An aspartate on a helix is the most distinctive residue of this site: a negative charge with hydrophobic neighbors. It belongs to an HTH cro/C1-type domain-containing protein from bacteria, and the sequence shown may be only one domain of it. The binder is a nanobody, which meets its target mainly through three loops, CDR1, CDR2 and CDR3.

Target: MKDLNVAIDINKGMLGVINDMNELNFVDGIKTLNKLYGVTLKALARHTGINYSTLRCMCNTEDKCISNANCREAIQNLKVIYISK

Starting binder: QVQLQESGGGLVQPGGSLRLSCAASGFTIIEATIGWFRQAPGKEREFVAASAWFLGSTNYADSVKGRFTISTDNAKNTVYLQMNSLNSGDTAVYYCAAGHVGLTGPYRAERYAYWGQGTQVTVSS

Predicted complex (target, then binder):
Amino acid sequence: MKDLNVAIDINKGMLGVINDMNELNFVDGIKTLNKLYGVTLKALARHTGINYSTLRCMCNTEDKCISNANCREAIQNLKVIYISK
Amino acid sequence: QVQLQESGGGLVQPGGSLRLSCAASGFTIIEATIGWFRQAPGKEREFVAASAWFLGSTNYADSVKGRFTISTDNAKNTVYLQMNSLNSGDTAVYYCAAGHVGLTGPYRAERYAYWGQGTQVTVSS
Repeated sequence: MKDLNVAIDINKGMLGVINDMNELNFVDGIKTLNKLYGVTLKALARHTGINYSTLRCMCNTEDKCISNANCREAIQNLKVIYISK
Repeated sequence: QVQLQESGGGLVQPGGSLRLSCAASGFTIIEATIGWFRQAPGKEREFVAASAWFLGSTNYADSVKGRFTISTDNAKNTVYLQMNSLNSGDTAVYYCAAGHVGLTGPYRAERYAYWGQGTQVTVSS
């Protein structure tokens, strides 16, 4: 059976997540990019500037583990990489 | 091909309960956000509830919090909406929907790519 990813534009879905991210939903955004769209935690570490161990903590506990300012910076870094600059 | 089929609607008295089912095929429900919407005659379609299993999260419209519960049975590839304490304001056609809706979009019907045909729920004395 074809999965939903074939029937839905994956890039559009992933860009939608990144566009929706903010300090309040940051952990859900990271988990969605990792668990639904397959962006590895190592790639997220490179793209956001957040340490791999911190990202793993976020995914395992629901605790953001970083300041709101660092979340905003990480989100901006993701937008530069995945969305027009 | 992706399909969603709602069932479980019917006539119920005020204060009663009903469980709706949404059977999915063509994808697994853990791969998407599954939402419930409803539309009463002459009104716009309204968000009811959503489940994003891959996040472990559920969302509810304020009007149904505490009364409705969304749940999943992954083995049956089915999402349920348990509706308790029903009142006449809950009378509507209920739709199941699936999509990749982003983080702020579970309440936005336009974010859902696939829709069932709906099941009627009528609350009357």

Residues are numbered sequentially along each chain, so binder numbers do not follow an antibody scheme. The aspartate is the target's D20. Around it lie nonpolar residues such as L4, A7, I8, V17 and L36, the lysines K12, K31 and K35, and a second acid, D28. All structures and binding outcomes below are computed from modeled complexes, not measured. Each step was compared with the best design so far, called the template.

The first step joined T28Q in CDR1 to Y114F in CDR3. The starting binder had not been placed reliably on the target, so neither old residue had contacts worth trusting. Grafting T28Q/Y114F onto the start was predicted to improve its grip on the target. In the new model F114 lay against the target's L4, A7 and I8, while Q28 made no lasting contact. An aromatic ring suits a nonpolar patch, but Y114 had a ring too, so the contacts do not settle why the pair helped. Both mutations were carried forward.

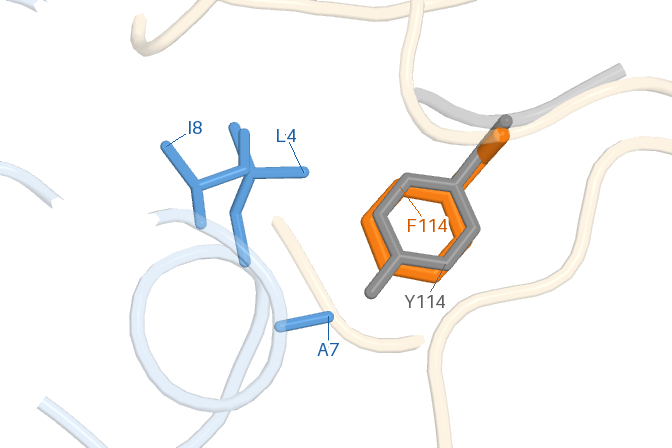
Y114F in CDR3, with the old side chain in gray, the new one in orange and the target's L4, A7 and I8 in blue. Dashes in these pictures mark polar contacts in a single prediction; a bond that most other predictions lack is treated as absent in the text.

The second step was G26R/L55Y/L103H/A113N. In the template, G26 grazed the target's D3 and L4, L55 rested on D28, K31 and T32, and A113 touched I8. L103 did the most, reaching V17, D20, M21, N25, D28 and G29, with its backbone hydrogen-bonded to D20. When the four mutations were modeled, the complex was predicted to be strongly destabilized, and no reliable placement emerged. Putting a polar histidine where leucine met so many residues may have contributed, but the mutations were not separated. The template stayed.

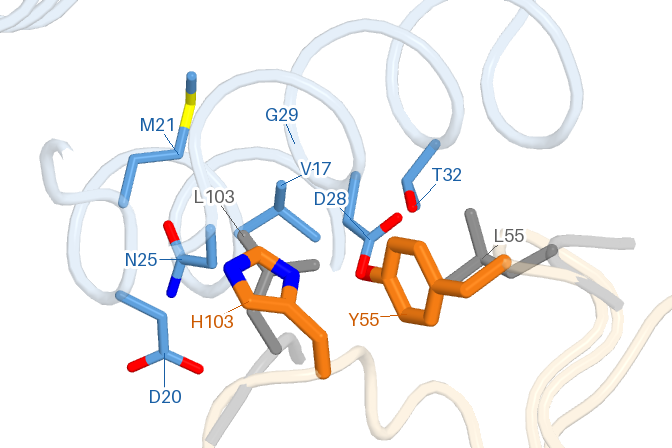
L103H and L55Y laid onto the earlier design's pose, near the target's V17, D20, M21, N25, D28, G29 and T32.

Next came E31G/F114Y. E31, in CDR1, had only light contact with the target's L4 and L36, while F114 covered L4, A7 and I8. Scored as mutant against template, the prediction was far worse. The model gave no dependable pose, and the old contacts do not explain so large a drop. The template was kept, with E31 and F114.

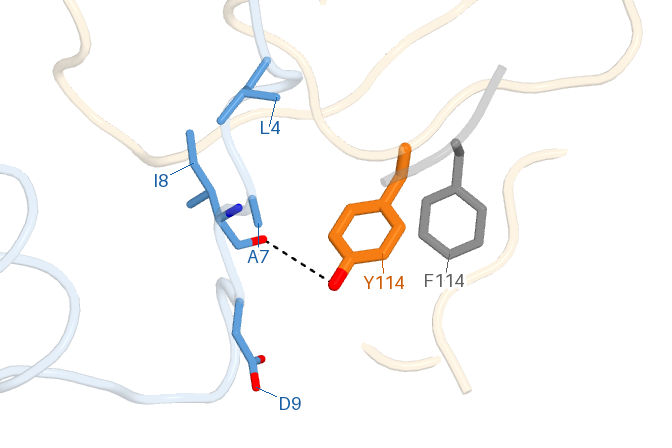
F114Y in CDR3, beside the target's L4, A7, I8 and D9.

The fourth step tried F114Y again in other company: I30T/G102I/T104S/F114Y. I30 had no steady contact, G102 brushed the target's V17 and D20, and T104 lay against D20 and hydrogen-bonded to it. As long as all four mutations were included, the binder was predicted to outbind the template. The pose shifted. Y114 now met N5 and I8, I102 and S104 touched the target only lightly, and F54 gained K35, while L55 lost K31 and T32 and H100 lost I8. Tyrosine's mix of ring and hydroxyl may suit a spot between polar N5 and nonpolar I8, though no single mutation can claim the gain. All four joined the template.

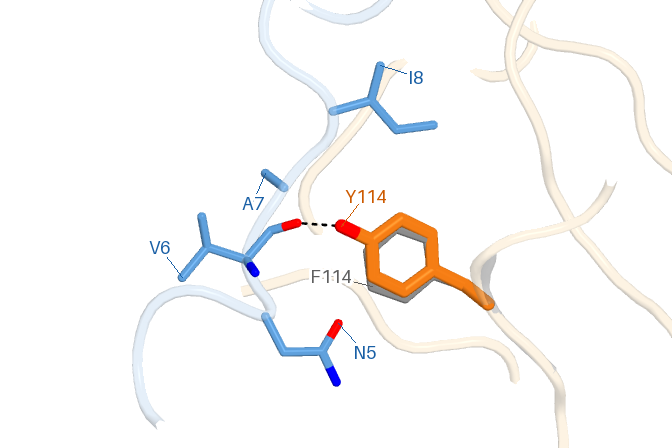
F114Y in the new pose, with the old binder laid onto it, near the target's N5, V6, A7 and I8.

A113S was tested alone. A113, in CDR3, had no steady contact with the target. If the template was edited by A113S, it was predicted to bind about as strongly as before. S113 only skimmed the target's K12, and such a small change at the margin probably had little to act on. The template kept A113.

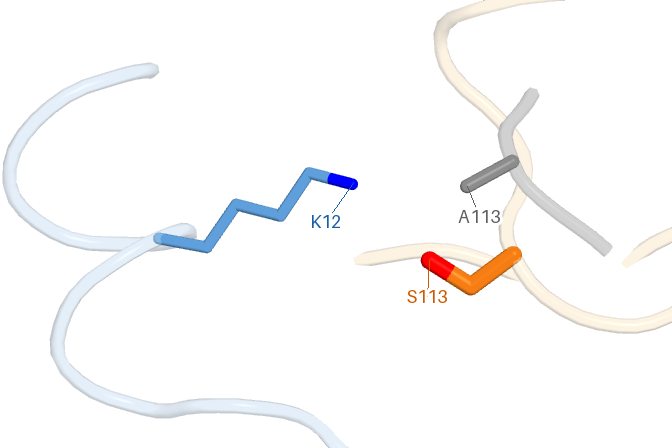
A113S in CDR3, beside the target's K12.

The sixth step paired F54Y in CDR2 with H100Q in CDR3. F54 sat against the target's T32, K35 and L36, and H100 against G16. F54Y/H100Q on the target was a probable impairment, and a large one by prediction. No trustworthy pose remained. Glutamine is polar like histidine but has no ring, which may matter; F54Y could equally have been at fault. Neither was kept.

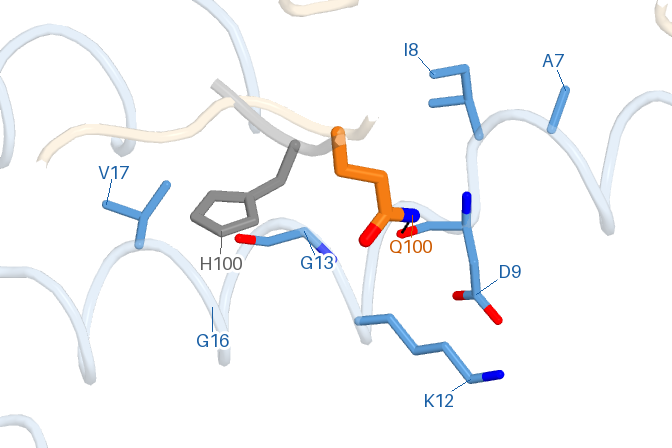
H100Q in CDR3, near the target's A7, I8, D9, K12, G13, G16 and V17.

The following step was G26D/F54E/R111F/Y114N. G26 had no steady contact, F54 held T32, K35 and L36, Y114 met N5 and I8, and R111 formed a salt bridge with the target's D20. Grafting these mutations onto the template was predicted to loosen its grip severely. The model could no longer place the binder with confidence. R111F removes the positive charge that had faced D20, a likely cost, but one of several possible. The template was unchanged.

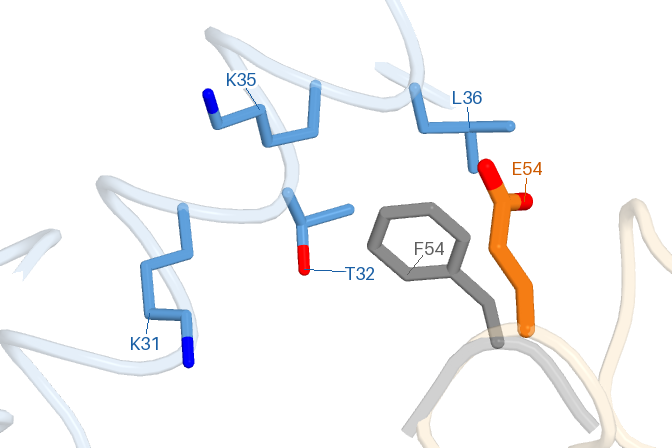
F54E laid onto the earlier design's pose, near the target's K31, T32, K35 and L36.

G99I/I102V/L103V/Y114L then altered CDR3 alone. G99 grazed the target's I8, I102 grazed D20, and Y114 met N5 and I8. L103 still spanned V17, D20, M21, N25 and D28, with its backbone bond to D20. When this set was modeled, the complex was predicted to be strongly destabilized, without a reliable pose. Valine is shorter than leucine and may fill the space at 103 less well, but the result belongs to the whole set. None was carried forward.

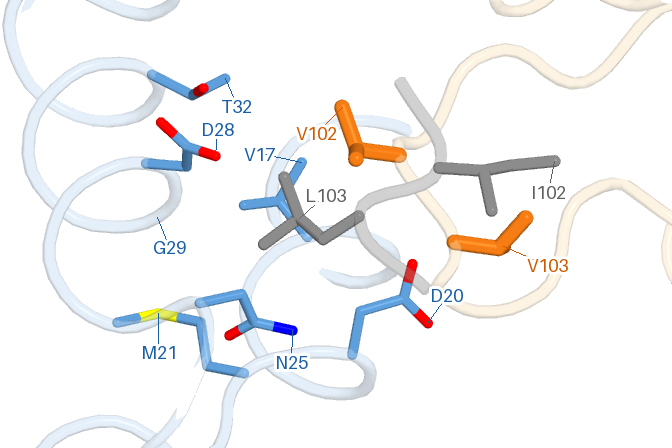
L103V and I102V laid onto the earlier design's pose, near the target's V17, D20, M21, N25, D28, G29 and T32.

E31G returned, this time alone. E31 now lay against the target's L36. Scored as mutant against template, the prediction was better. The pose shifted: G31 made light contact with V6, A7, I8 and L36, Q28 reached V6, H100 reached K12, and the backbone of V101 hydrogen-bonded to Y37. Removing a charged side chain from nonpolar surroundings may have let the loop settle closer. Yet G31 and Y114 had failed together in the third step, when I30, G102 and T104 were still present, so the benefit seems to depend on context. E31G entered the template.

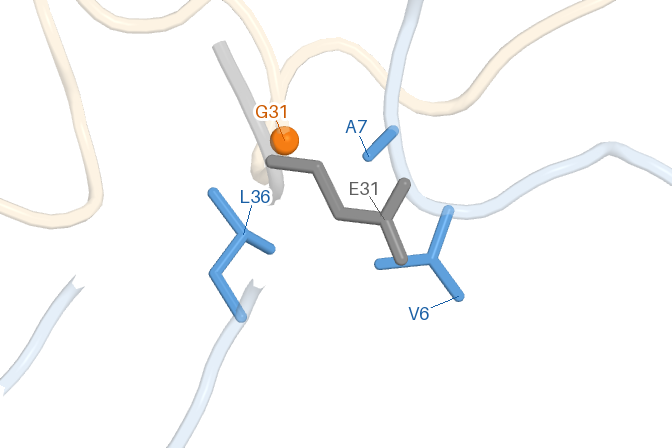
E31G in CDR1, beside the target's V6, A7 and L36.

A32R came next, also in CDR1, where A32 lightly touched the target's I8. As long as A32R was included, the binder was predicted to underperform the template by a wide margin. No dependable pose was found. Arginine is much larger than alanine and charged, so crowding beside nonpolar I8 is a plausible cause. A32 stayed.

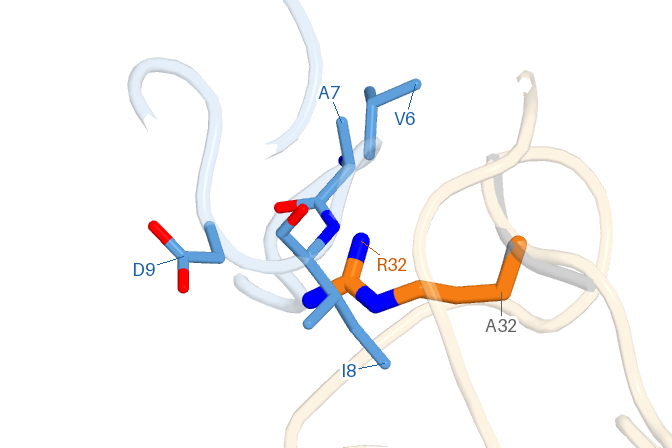
A32R laid onto the earlier design's pose, near the target's V6, A7, I8 and D9.

Q28T/I102G/S104T restored three starting residues, and G31R was added to them. Q28 shared a backbone-to-backbone hydrogen bond with the target's N5 and lay against V6. G31 skimmed V6, A7, I8 and L36, I102 grazed D20, and the backbone of S104 bonded to D20. If the template was edited by all four, it was predicted to bind far less strongly, with no reliable placement. A long, charged arginine among nonpolar residues may have hurt, but the reversions cannot be excluded. The template stood.

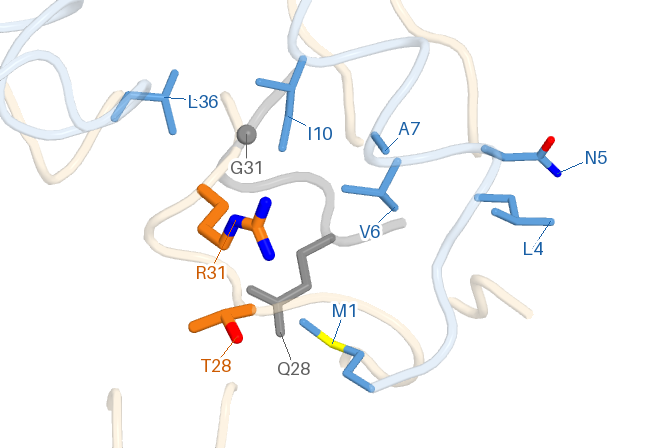
G31R and Q28T in CDR1, near the target's M1, L4, N5, V6, A7, I10 and L36.

G31M/R111K kept the positive charge at 111. G31 had its light contacts with V6, A7, I8 and L36, and R111 its salt bridge with D20. G31M/R111K on the target was a probable impairment, predicted as plainly worse. K111 preserved the salt bridge and M31 lay on L36, but H100 left K12 for V17 and D20, and the backbone bonds from V101 to Y37 and from S104 to D20 disappeared. Methionine's bulk may have displaced the neighboring loops, although R111K was never tested alone. Both were dropped.

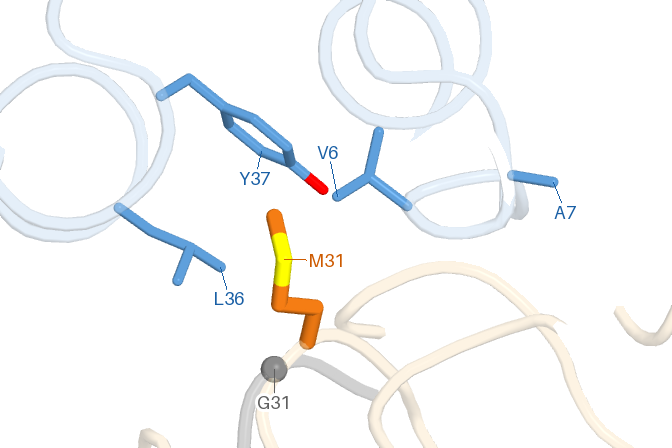
G31M in CDR1, beside the target's V6, A7, L36 and Y37.

Y114M was a single mutation at a residue that rested on the target's I8. Grafting it onto the template was predicted to loosen its grip. M114 moved to L4 and A7, Q28 lost V6, and V101 lost its backbone bond to Y37. Methionine is hydrophobic but not aromatic, so the ring itself probably counts here. Y114 was retained.

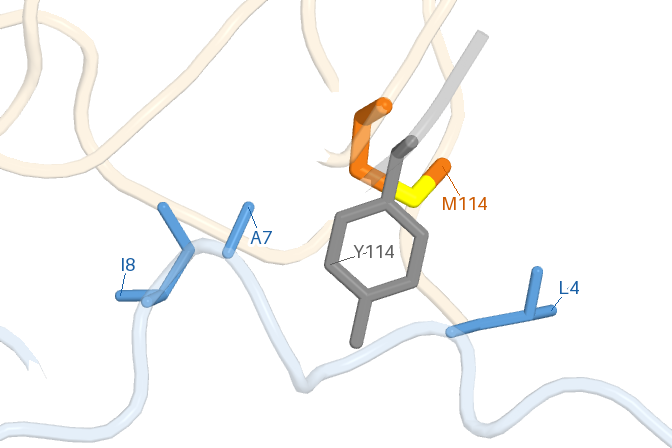
Y114M in CDR3, beside the target's L4, A7 and I8.

L103P tested the central leucine alone, with its contacts to V17, D20, M21, N25 and D28 and its backbone bond to D20. When L103P was modeled, the complex was predicted to be strongly destabilized. The binder took up a different pose, in which P103 only grazed D28 and T32. Rigid proline is probably a poor substitute for leucine's flexible side chain. L103 remained.

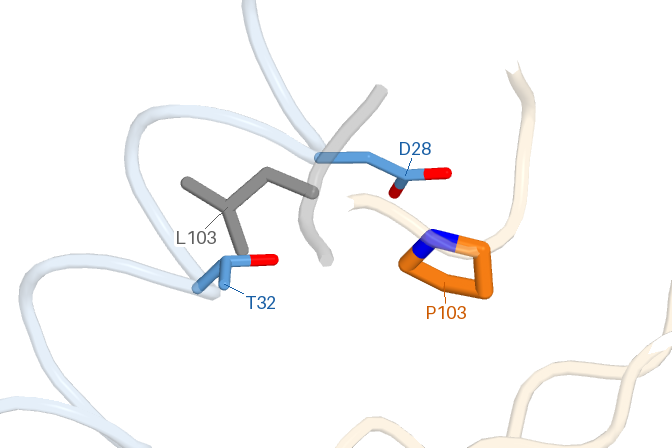
L103P in the new pose, with the old binder laid onto it, near the target's D28 and T32.

H100M replaced a histidine that lay against the target's K12, G13 and G16. Scored as mutant against template, the prediction was far worse. M100 touched D9 and G13 instead, and Q28 lost V6. A nonpolar side chain beside charged D9 is likely a poor exchange. H100 was kept.

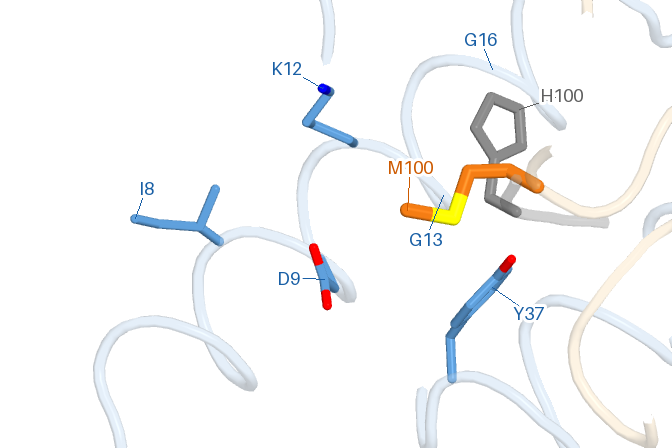
H100M in CDR3, near the target's I8, D9, K12, G13, G16 and Y37.

F27Y/R111H changed a CDR1 phenylalanine resting on I8 and the arginine bridged to D20. As long as both were included, the binder was predicted to fall far short of the template. The pose shifted: Y27 skimmed D9 and Y37, and H111 had only light contact with D20. H100 gained a hydrogen bond to D20 but lost K12, while Q28 lost V6 and F54 lost K31. Histidine is mostly uncharged near neutral pH, so it may answer D20 less well than arginine, though F27Y may share the blame. Neither was kept.

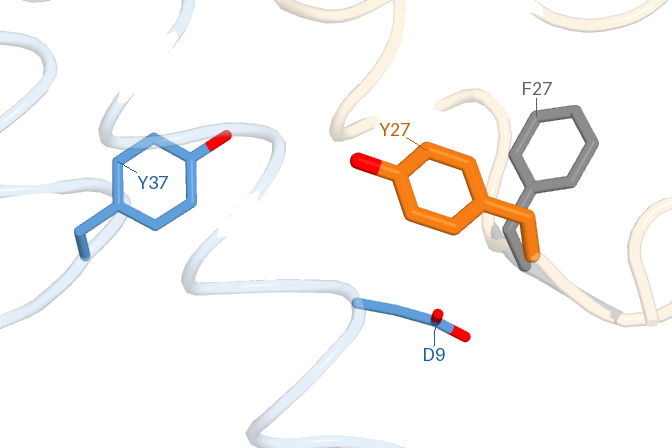
F27Y in the new pose, with the old binder laid onto it, near the target's D9 and Y37.

Q28S tested CDR1 alone, at the residue bonded through its backbone to N5 and lying on V6. If the template was edited by Q28S, it was predicted to bind less strongly. S28 made no steady contact. H100 gained V17 and a hydrogen bond to D20, but contacts from F54 to K31, H100 to K12 and V101 to L36 were lost. Serine is shorter than glutamine and probably cannot cover V6 as well. Q28 stayed.

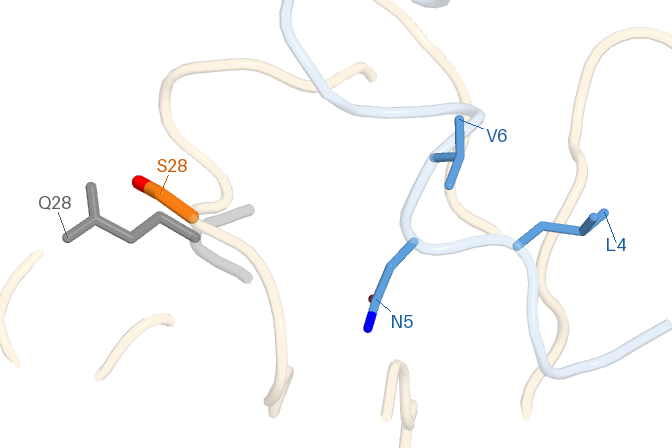
Q28S in CDR1, beside the target's L4, N5 and V6.

The last step was L55W/G99H/H100I/R111Y. L55 rested on D28, G99 grazed I8, H100 lay on K12, G13 and G16, and R111 bridged to D20. L55W/G99H/H100I/R111Y on the target was a probable impairment, again a large one by prediction, with no reliable pose. Losing arginine's charge opposite D20 may be part of it, but the set cannot be untangled.

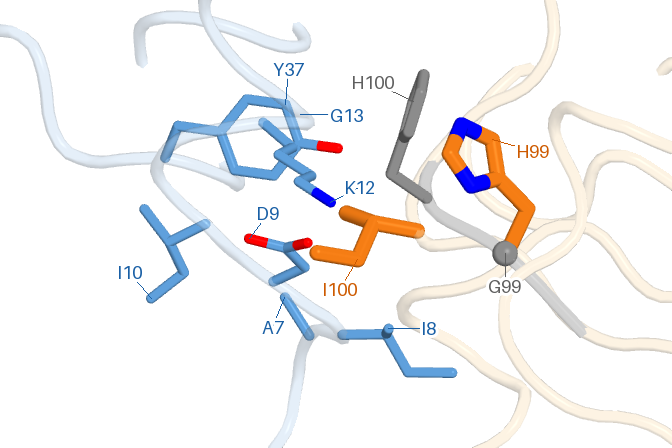
H100I and G99H laid onto the earlier design's pose, near the target's A7, I8, D9, I10, K12, G13 and Y37.

The overall best was therefore the design reached when E31G was added alone. It differs from the start by T28Q, I30T, E31G, G102I and T104S; residue 114 is tyrosine again. It was predicted to be far better than the start, with moderate confidence in its interface.

Final binder: QVQLQESGGGLVQPGGSLRLSCAASGFQITGATIGWFRQAPGKEREFVAASAWFLGSTNYADSVKGRFTISTDNAKNTVYLQMNSLNSGDTAVYYCAAGHVILSGPYRAERYAYWGQGTQVTVSS

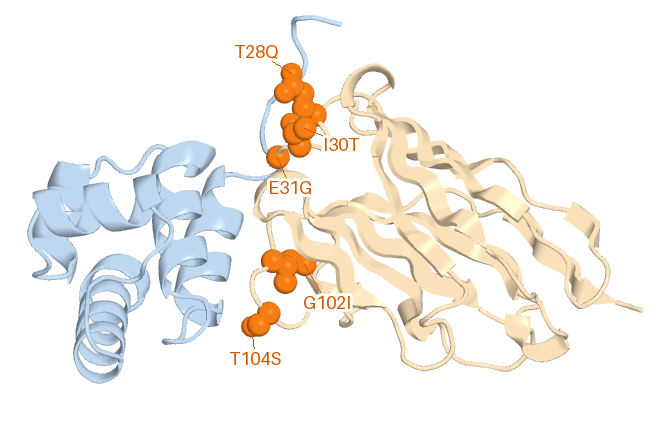
The whole final complex, with the target in pale blue, the binder in pale orange and the side chains that differ from the start as orange spheres.

What this target wants, as far as the predictions favor anything, is a nonpolar center with a positive charge beside it. Leucine at 103 carries the middle of the interface, between V17, M21 and D28; proline failed there alone, and histidine and valine failed within larger sets. Position 111 should carry a firm positive charge for D20. Arginine is the safest choice, since lysine kept the salt bridge but was tried only in a weaker pair.

At 114 the predictions favor an aromatic side chain near I8. Both phenylalanine and tyrosine appeared in improved designs, whereas methionine alone was worse. Histidine at 100 is favored near K12 and the glycines G13 and G16, and methionine is best avoided there. Phenylalanine at 54, along K31, T32, K35 and L36, and at 27, on I8, also looks worth keeping, though their replacements were never tested alone.

CDR1 needs restraint. Glutamine at 28 is favored over serine beside N5 and V6, small alanine at 32 over arginine, and glycine at 31 over glutamate in the later background. Bulkier residues at 31 failed only in combination. Position 113 tolerated serine, so it offers little to gain or lose by that change. The value of I30T, G102I and T104S remains a shared one, because they were never separated.